The target is protein adenylyltransferase.

Target sequence: MLSQELRDSEYFIKVLRQHLPELKEKYSVSYLGIFGSYIRGEQTKDSDLDVLVQFDKKPGLLKYIELENYLSDLLGIKVDLVMKSALKPNIGKRILNEVKTL

Starting minibinder sequence: SVSEEFVFDFIILFKAYMKAGKRKEAKRLIKDVIGEVNMDELIEQLVEAEKEADEKFGASKELKELVKLVKLFYEEYKNQ

Computed backbone of the complex, before any changes:
């Protein structure tokens, strides 16, 4: 039953929601969302999971990469972590319009 | 010199542009940065950050790809 067929966004959303308290406590995550191919239903087996994040306290680079790797391990898929504050309206409009907030 | 905070902010912004499909804007970011800092120094700091991430976490494929793209776009700029 553990199918490695194309997983959809509902699986990743469920797992991430179960871990939100830990992400908030351990990594200062104040916002978490999923966007990209998994939200648009365009994913392939090679697709990364695009995750939008914001923090109460901005981490250093190594802590940021640590979180990205942790999420990849947790979800069993390569996670591409994007900081919400880097998405100015003119560059991030499509992402911000499609993101599923957790 | 190029501060660690500048390096992190650059990484985050460059990644956001590329993820949004804004390749032209990512190249413009490179052009803008060339006027503000020494690009050879920025690239050295990016490589150093990649090495630290590899040592601590064993792999940082996303950072490796980012460094490759930054180098590529900088070379393209120099050849115009």
């Amino acid at each position: 039953m553990l199918s490695q067929e194309l997983r959809d966004s509902e699986y990743f959303i469920k797992v991430l929601r179960q871990h939100l308290p830990e992400l908030k406590e351990k990594y200062s995550v104040s916002y978490l969302g999923i966007f990209g191919s998994y939200i648009r239903g365009e994913q392939t087996k090679d697709s990364d999971l695009d995750v939008l994040v914001q923090f109460d306290k901005k981490p250093g680079l190594l802590k940021y990469i640590e979180l990205e790797n942790y999420l990849s391990d947790l979800l069993g898929i390569k996670v591409d972590l994007v900081m919400k504050s880097a998405l100015k309206p003119n560059i991030g409009k499509r992402i911000l319009n499609e993101v599923k907030t957790l | 010199s190029v501060s660690e905070e500048f390096v992190f902010d650059f990484i985050i912004l460059f990644k956001a542009y590329m993820k949004a499909g804004k390749r032209k804007e990512a190249k413009r970011l490179i052009k803008d940065v060339i006027g503000e800092v020494n690009m050879d120094e920025l690239i050295e700091q990016l490589v150093e950050a990649e090495k630290e991430a590899d040592e601590k976490f064993g792999a940082s494929k996303e950072l490796k790809e980012l460094v490759k793209l930054v180098k590529l776009f900088y070379e393209e700029y120099k050849n115009q």

All structures and outcomes described here are computed predictions, and none has been tested experimentally.

## Variant 1: F8W/K22V

Next to the starting design, the first incumbent, the F8W/K22V variant is predicted to bind worse and is discarded. In binder helix 1, Trp8 meets the same target residues as Phe8, while loop residue Val22 keeps the lysine's contact with target Ile91. Binder Phe57, however, loses target Ile65 and Glu66. The larger ring may disturb the fit, but neither mutation is tested alone.

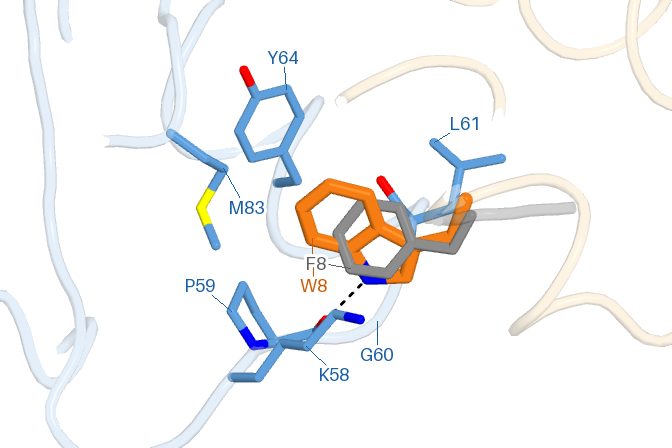
F8W beside target Lys58, Leu61, Tyr64 and Met83, with the old side chain gray, the new one orange and target residues blue. Each close-up shows one of several predicted models, with close polar atoms joined by dashes; the text follows the consensus of the predictions, so the two can differ.

## Variant 2: K15N

Incorporating K15N is expected to reduce affinity, so the incumbent stays. Binder Lys15, in helix 1, forms salt bridges with target Glu68 and Asp80 and a hydrogen bond to the Leu81 backbone. Asparagine keeps only the hydrogen bond, suggesting that this acidic site rewards a positive charge.

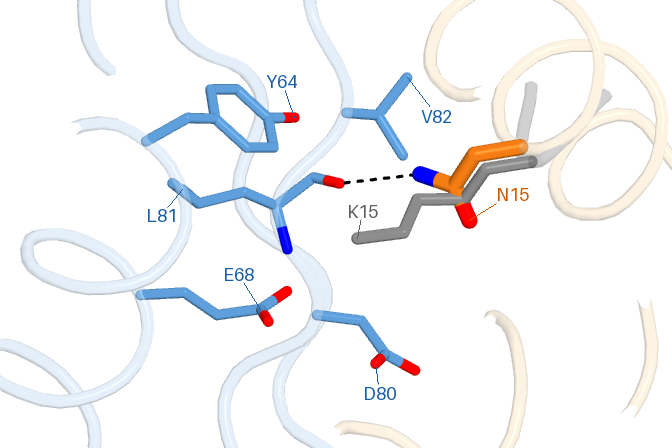
K15N beside target Glu68, Asp80 and Leu81.

## Variant 3: K19R

The K19R change greatly hurts predicted binding and is rejected. Binder Lys19, also in helix 1, lies against target Phe35 and Val82 and pairs with Asp50 and Asp80. The arginine variant cannot be placed reliably on the target. Since the charge is preserved, the broader guanidinium group may simply not fit.

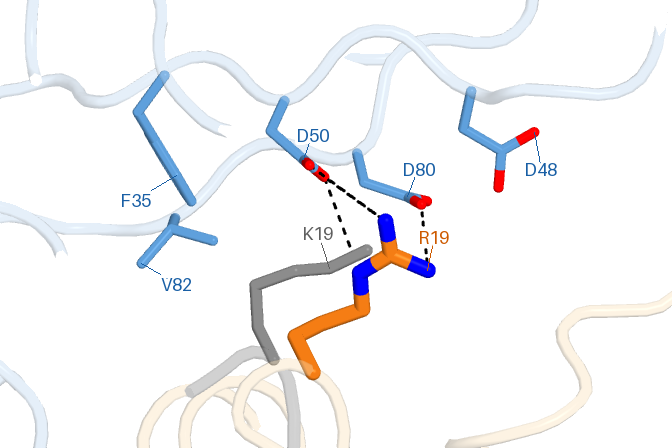
K19R beside target Phe35, Asp50, Asp80 and Val82.

## Variant 4: I12M/A53S

The computed effect of I12M/A53S is favorable for binding, and this variant becomes the incumbent. Binder Met12, in helix 1, still meets target Tyr64 and Met83, and binder Ser53, in helix 3, still meets target Ile65. Flexible methionine might fit its hydrophobic neighbors better, but the unchanged contacts do not explain the gain or assign it to either mutation.

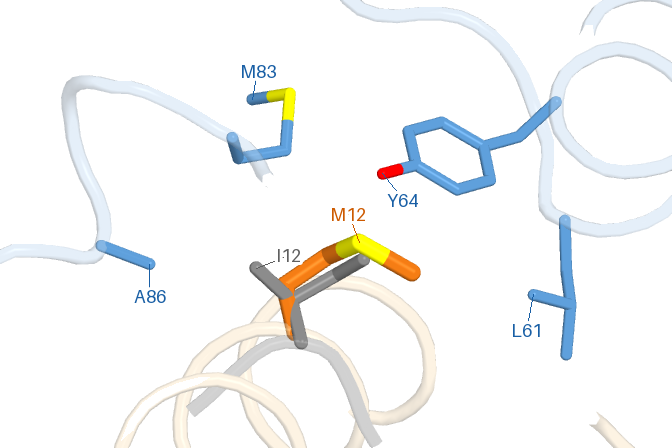
I12M beside target Tyr64 and Met83.

## Variant 5: F57I

Bearing F57I, the binder has about the same predicted affinity, and the mutation is not kept. In the incumbent, helix 3 residue Phe57 rests against target Glu66; isoleucine retains that contact and adds target Leu62. An aromatic ring appears dispensable here.

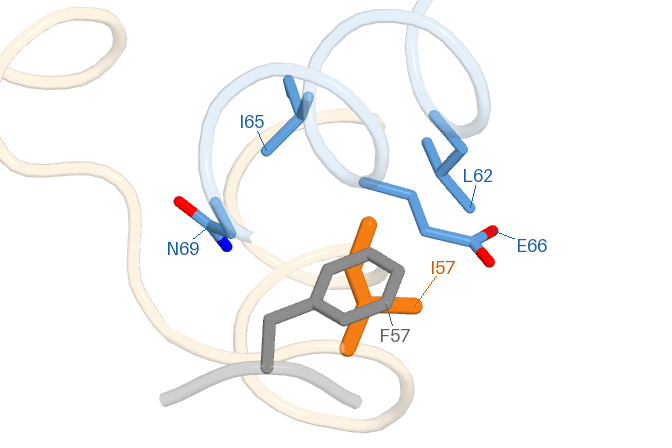
F57I beside target Leu62, Ile65 and Glu66.

## Variant 6: K22R

It seems from the prediction that the K22R variant binds more strongly than the incumbent, which it replaces. This binder loop residue exchanges packing against target Ile91 for a hydrogen bond to the target Asn90 backbone. Arginine's reach and additional donors plausibly make that bond possible.

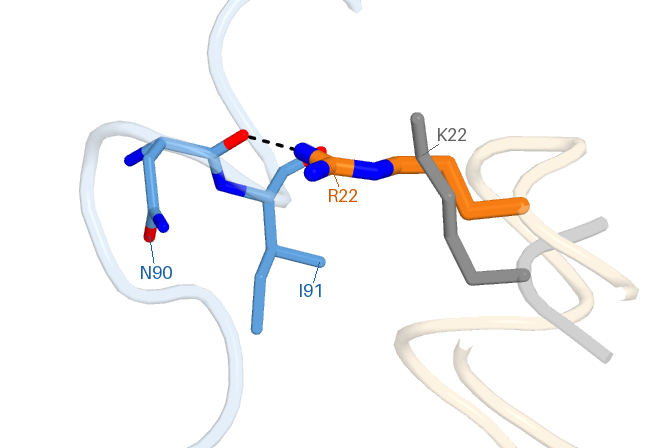
K22R beside target Asn90 and Ile91.

## Variant 7: F8I/S60D

Compared with the incumbent, F8I/S60D is modelled to bind far worse and is dropped. Binder Phe8 normally covers target Lys58, Leu61, Tyr64 and Met83, while binder loop residue Ser60 grazes target Lys78 and Asp80. The variant yields no dependable complex. Losing the ring, bringing a carboxylate near target Asp80, or both could be responsible.

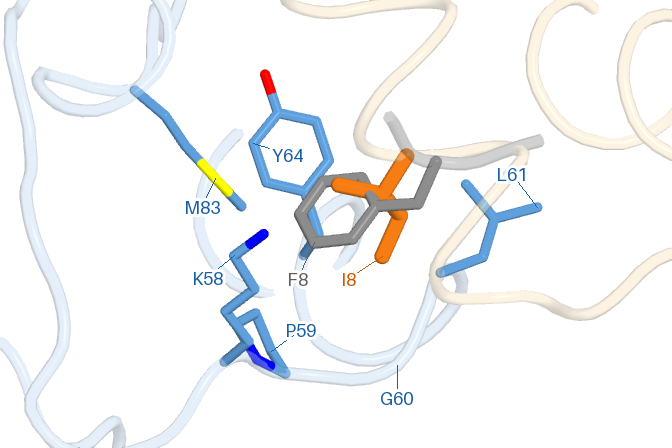
F8I beside target Lys58, Leu61, Tyr64 and Met83.

## Variant 8: D40E/E52K

Incorporating D40E/E52K is not expected to alter affinity appreciably, so the incumbent stands. In binder helix 3, position 40 makes no lasting target contact with either residue. Binder Lys52, like the glutamate, touches target Leu62 and Ile65 and hydrogen-bonds through its backbone to Asn69, interactions that need no particular charge.

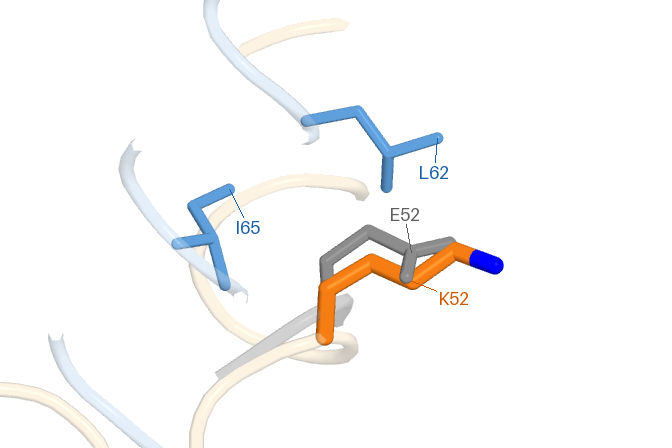
E52K beside target Leu62 and Ile65.

## Variant 9: M12E/E62K

The M12E/E62K change hurts predicted binding and is not adopted. In binder helix 4, Lys62 replaces an acid near target Asp80 and forms salt bridges with target Asp48 and Asp80. Binder Glu12, however, loses the methionine's contact with target Tyr64, and the binder shifts. A charge at that hydrophobic site probably costs more than the new bridges return.

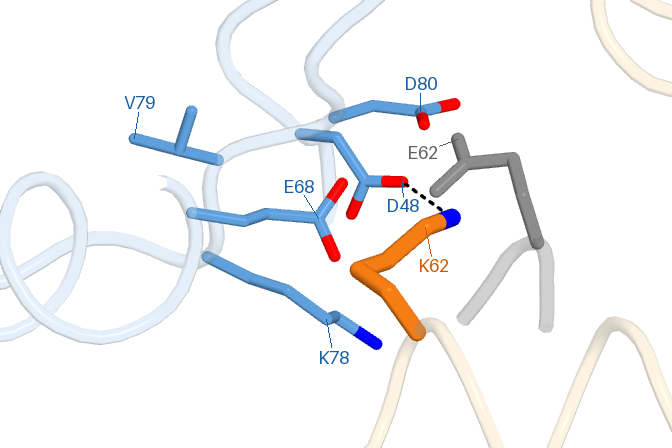
E62K beside target Asp48 and Asp80, with the old binder overlaid on the new pose.

## Variant 10: L13A/A59E

The modelled effect of L13A/A59E is favorable for binding, and both mutations are carried forward. In binder helix 1, Ala13 loses a marginal contact with target Ile91, while binder loop residue 59 gives up a backbone hydrogen bond to target Lys78. The binder repositions, its Glu5 now pairing with target Lys58, and its Phe8 and Ala16 reaching target Pro59 and Leu87, respectively. The benefit thus appears indirect.

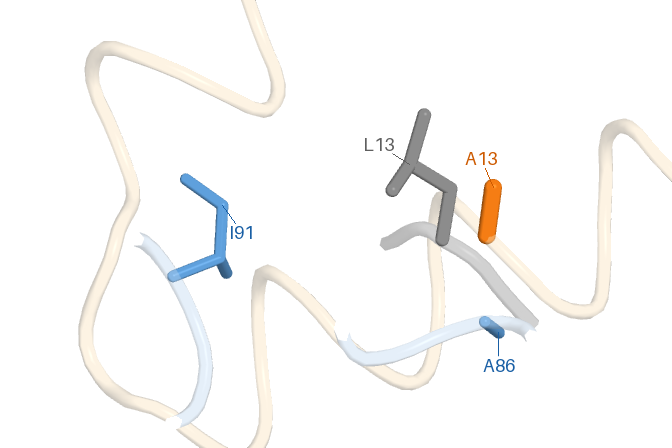
L13A beside target Ala86 and Ile91.

## Variant 11: R22Q/F57N/E62K

Bearing R22Q/F57N/E62K, the binder is predicted to bind with roughly unchanged strength, and the incumbent remains. Binder Gln22 loses the hydrogen bond to target Asn90, and binder Asn57 loses target Leu62 and Ile65. Binder Lys62 replaces repulsion from target Glu68 and Asp80 with packing and bridges to Asp48 instead of Lys78. Gains and losses may cancel.

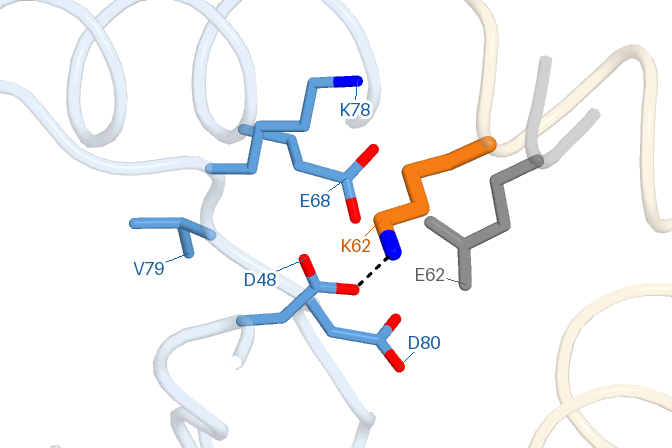
E62K beside target Asp48, Glu68, Lys78 and Asp80.

## Variant 12: F8M/M12L/F57I

The F8M/M12L/F57I variant seems, as modelled, to bind far less strongly than the incumbent and is discarded. No reliable arrangement emerges, so its contacts are unknown. Because F57I alone is neutral in an earlier background, suspicion falls on binder positions 8 and 12, which both normally cover target Tyr64 and Met83.

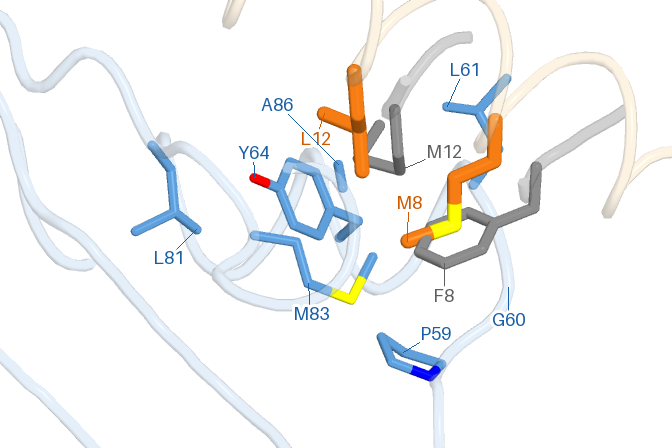
F8M/M12L beside target Leu61, Tyr64 and Met83.

## Variant 13: F57V/E62K/L63F

Next to the incumbent, the F57V/E62K/L63F variant is predicted to bind better and takes its place. Binder Val57 keeps target Leu62 and Glu66, loses Ile65, and hydrogen-bonds through its backbone to Asn69. Binder Lys62 again pairs with target Asp48. In binder helix 4, Phe63 lies against target Leu61 and Ile65, where leucine only brushes Ile65. Charge complementarity and fuller hydrophobic packing may both contribute.

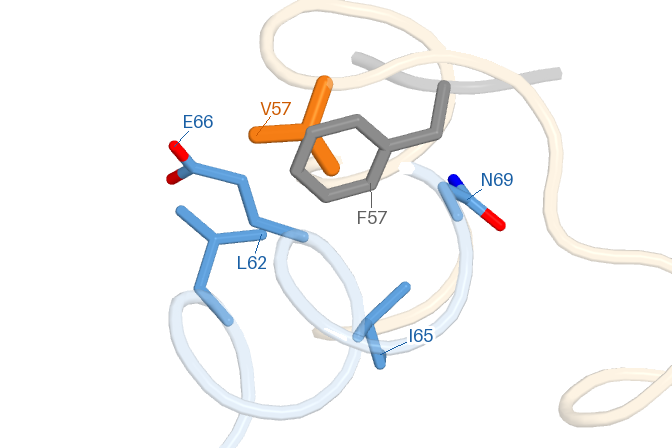
F57V beside target Leu62, Ile65, Glu66 and Asn69.

## Variant 14: I11V/A16G/F63G

Incorporating I11V/A16G/F63G is expected to reduce affinity sharply, so the incumbent is retained. In binder helix 1, Val11 contacts target Leu61 more fully, but Gly16 loses packing against target Ala86 and Leu87. Binder Gly63 likewise loses target Leu61 and Ile65. The glycines probably leave gaps and may also destabilize their helices.

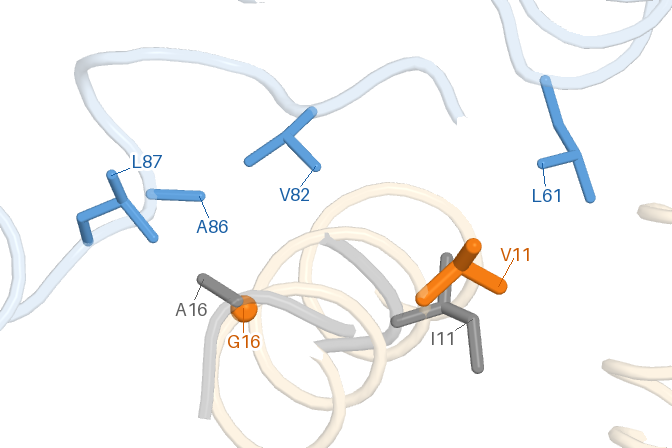
I11V/A16G beside target Leu61, Ala86 and Leu87.

## Variant 15: F8L

The F8L change hurts computed binding and is rejected. Binder Leu8 retains target Lys58, Pro59, Tyr64 and Met83 but loses Gly60 and Leu61, and binder Arg22 loses its bond to target Asn90. Leucine is hydrophobic but apparently cannot span this surface as a flat ring does.

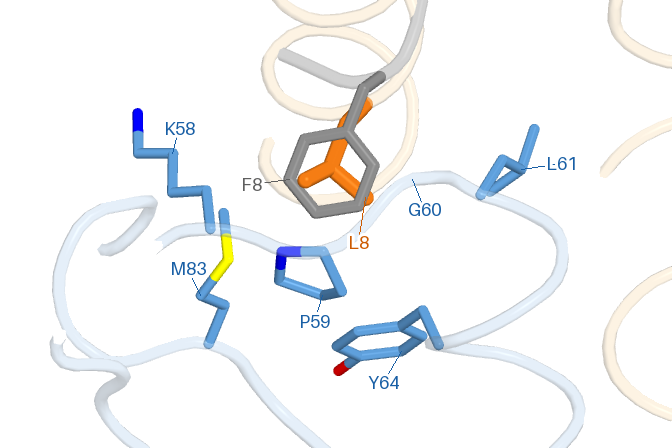
F8L beside target Gly60, Leu61, Tyr64 and Met83.

## Variant 16: A16F/K62W

The predicted effect of A16F/K62W is strongly unfavorable for binding, and neither mutation is kept. Binder Phe16 leaves target Ala86 and reaches Ile91 and Ile95. Binder Trp62 trades the salt bridge with target Asp48 for packing against Tyr64 and a hydrogen bond to Glu68. Binder Arg22, Ser53 and Val57 all lose contacts, suggesting that the added bulk disrupts the wider fit.

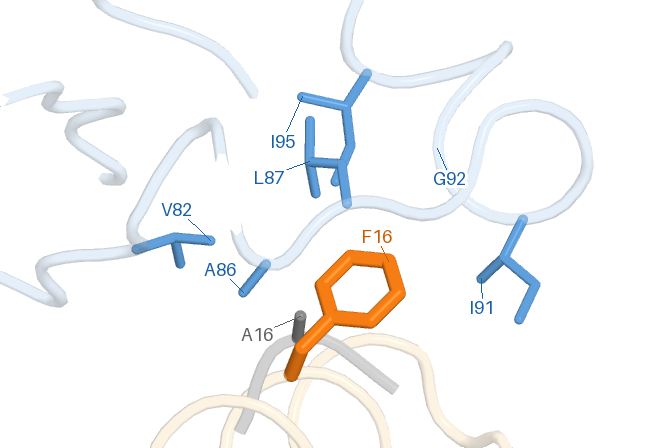
A16F beside target Ala86, Leu87, Ile91 and Ile95.

## The resulting design and the target's preferences

The best design is variant 13, which carries I12M/L13A/K22R/A53S/F57V/A59E/E62K/L63F. It is predicted to bind far better than the starting design, with a confidently modelled interface.

Final sequence: SVSEEFVFDFIMAFKAYMKAGRRKEAKRLIKDVIGEVNMDELIEQLVEAEKESDEKVGESKKFKELVKLVKLFYEEYKNQ

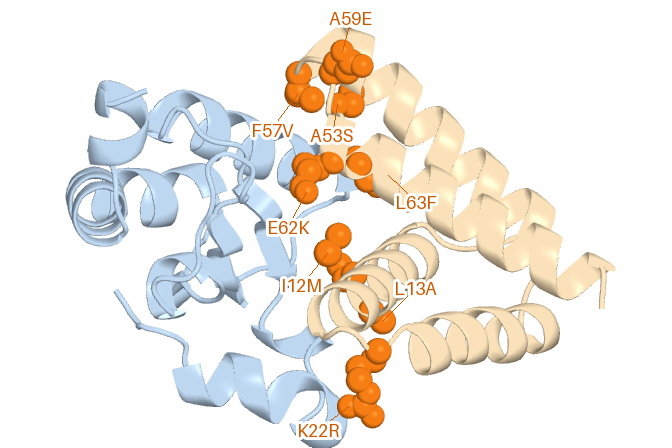
The final complex, with the target pale blue, the binder pale orange and side chains that differ from the start as orange spheres.

The predictions favor a binder anchored through helix 1. Its Phe8 and Met12 cover the target's hydrophobic surface around Tyr64 and Met83, and every variant replacing Phe8 fares worse, although only leucine is tested alone. Binder Lys15 and Lys19 complement target Asp50, Glu68 and Asp80, with even arginine a poor substitute at position 19. Binder Ala16 appears suitably sized for target Ala86 and Leu87.

Around this core, the predictions favor arginine at binder position 22, within reach of the target Asn90 backbone. They also favor, as a combination, binder Val57, a positive Lys62 facing target Asp48, and an aromatic Phe63 against target Leu61 and Ile65. Binder positions 40, 52 and 57 appear comparatively tolerant. On the less direct evidence of combined mutations, the predictions disfavor acids at binder positions 12 and 60, glycine at 16 and 63, and bulky aromatics at 16 and 62.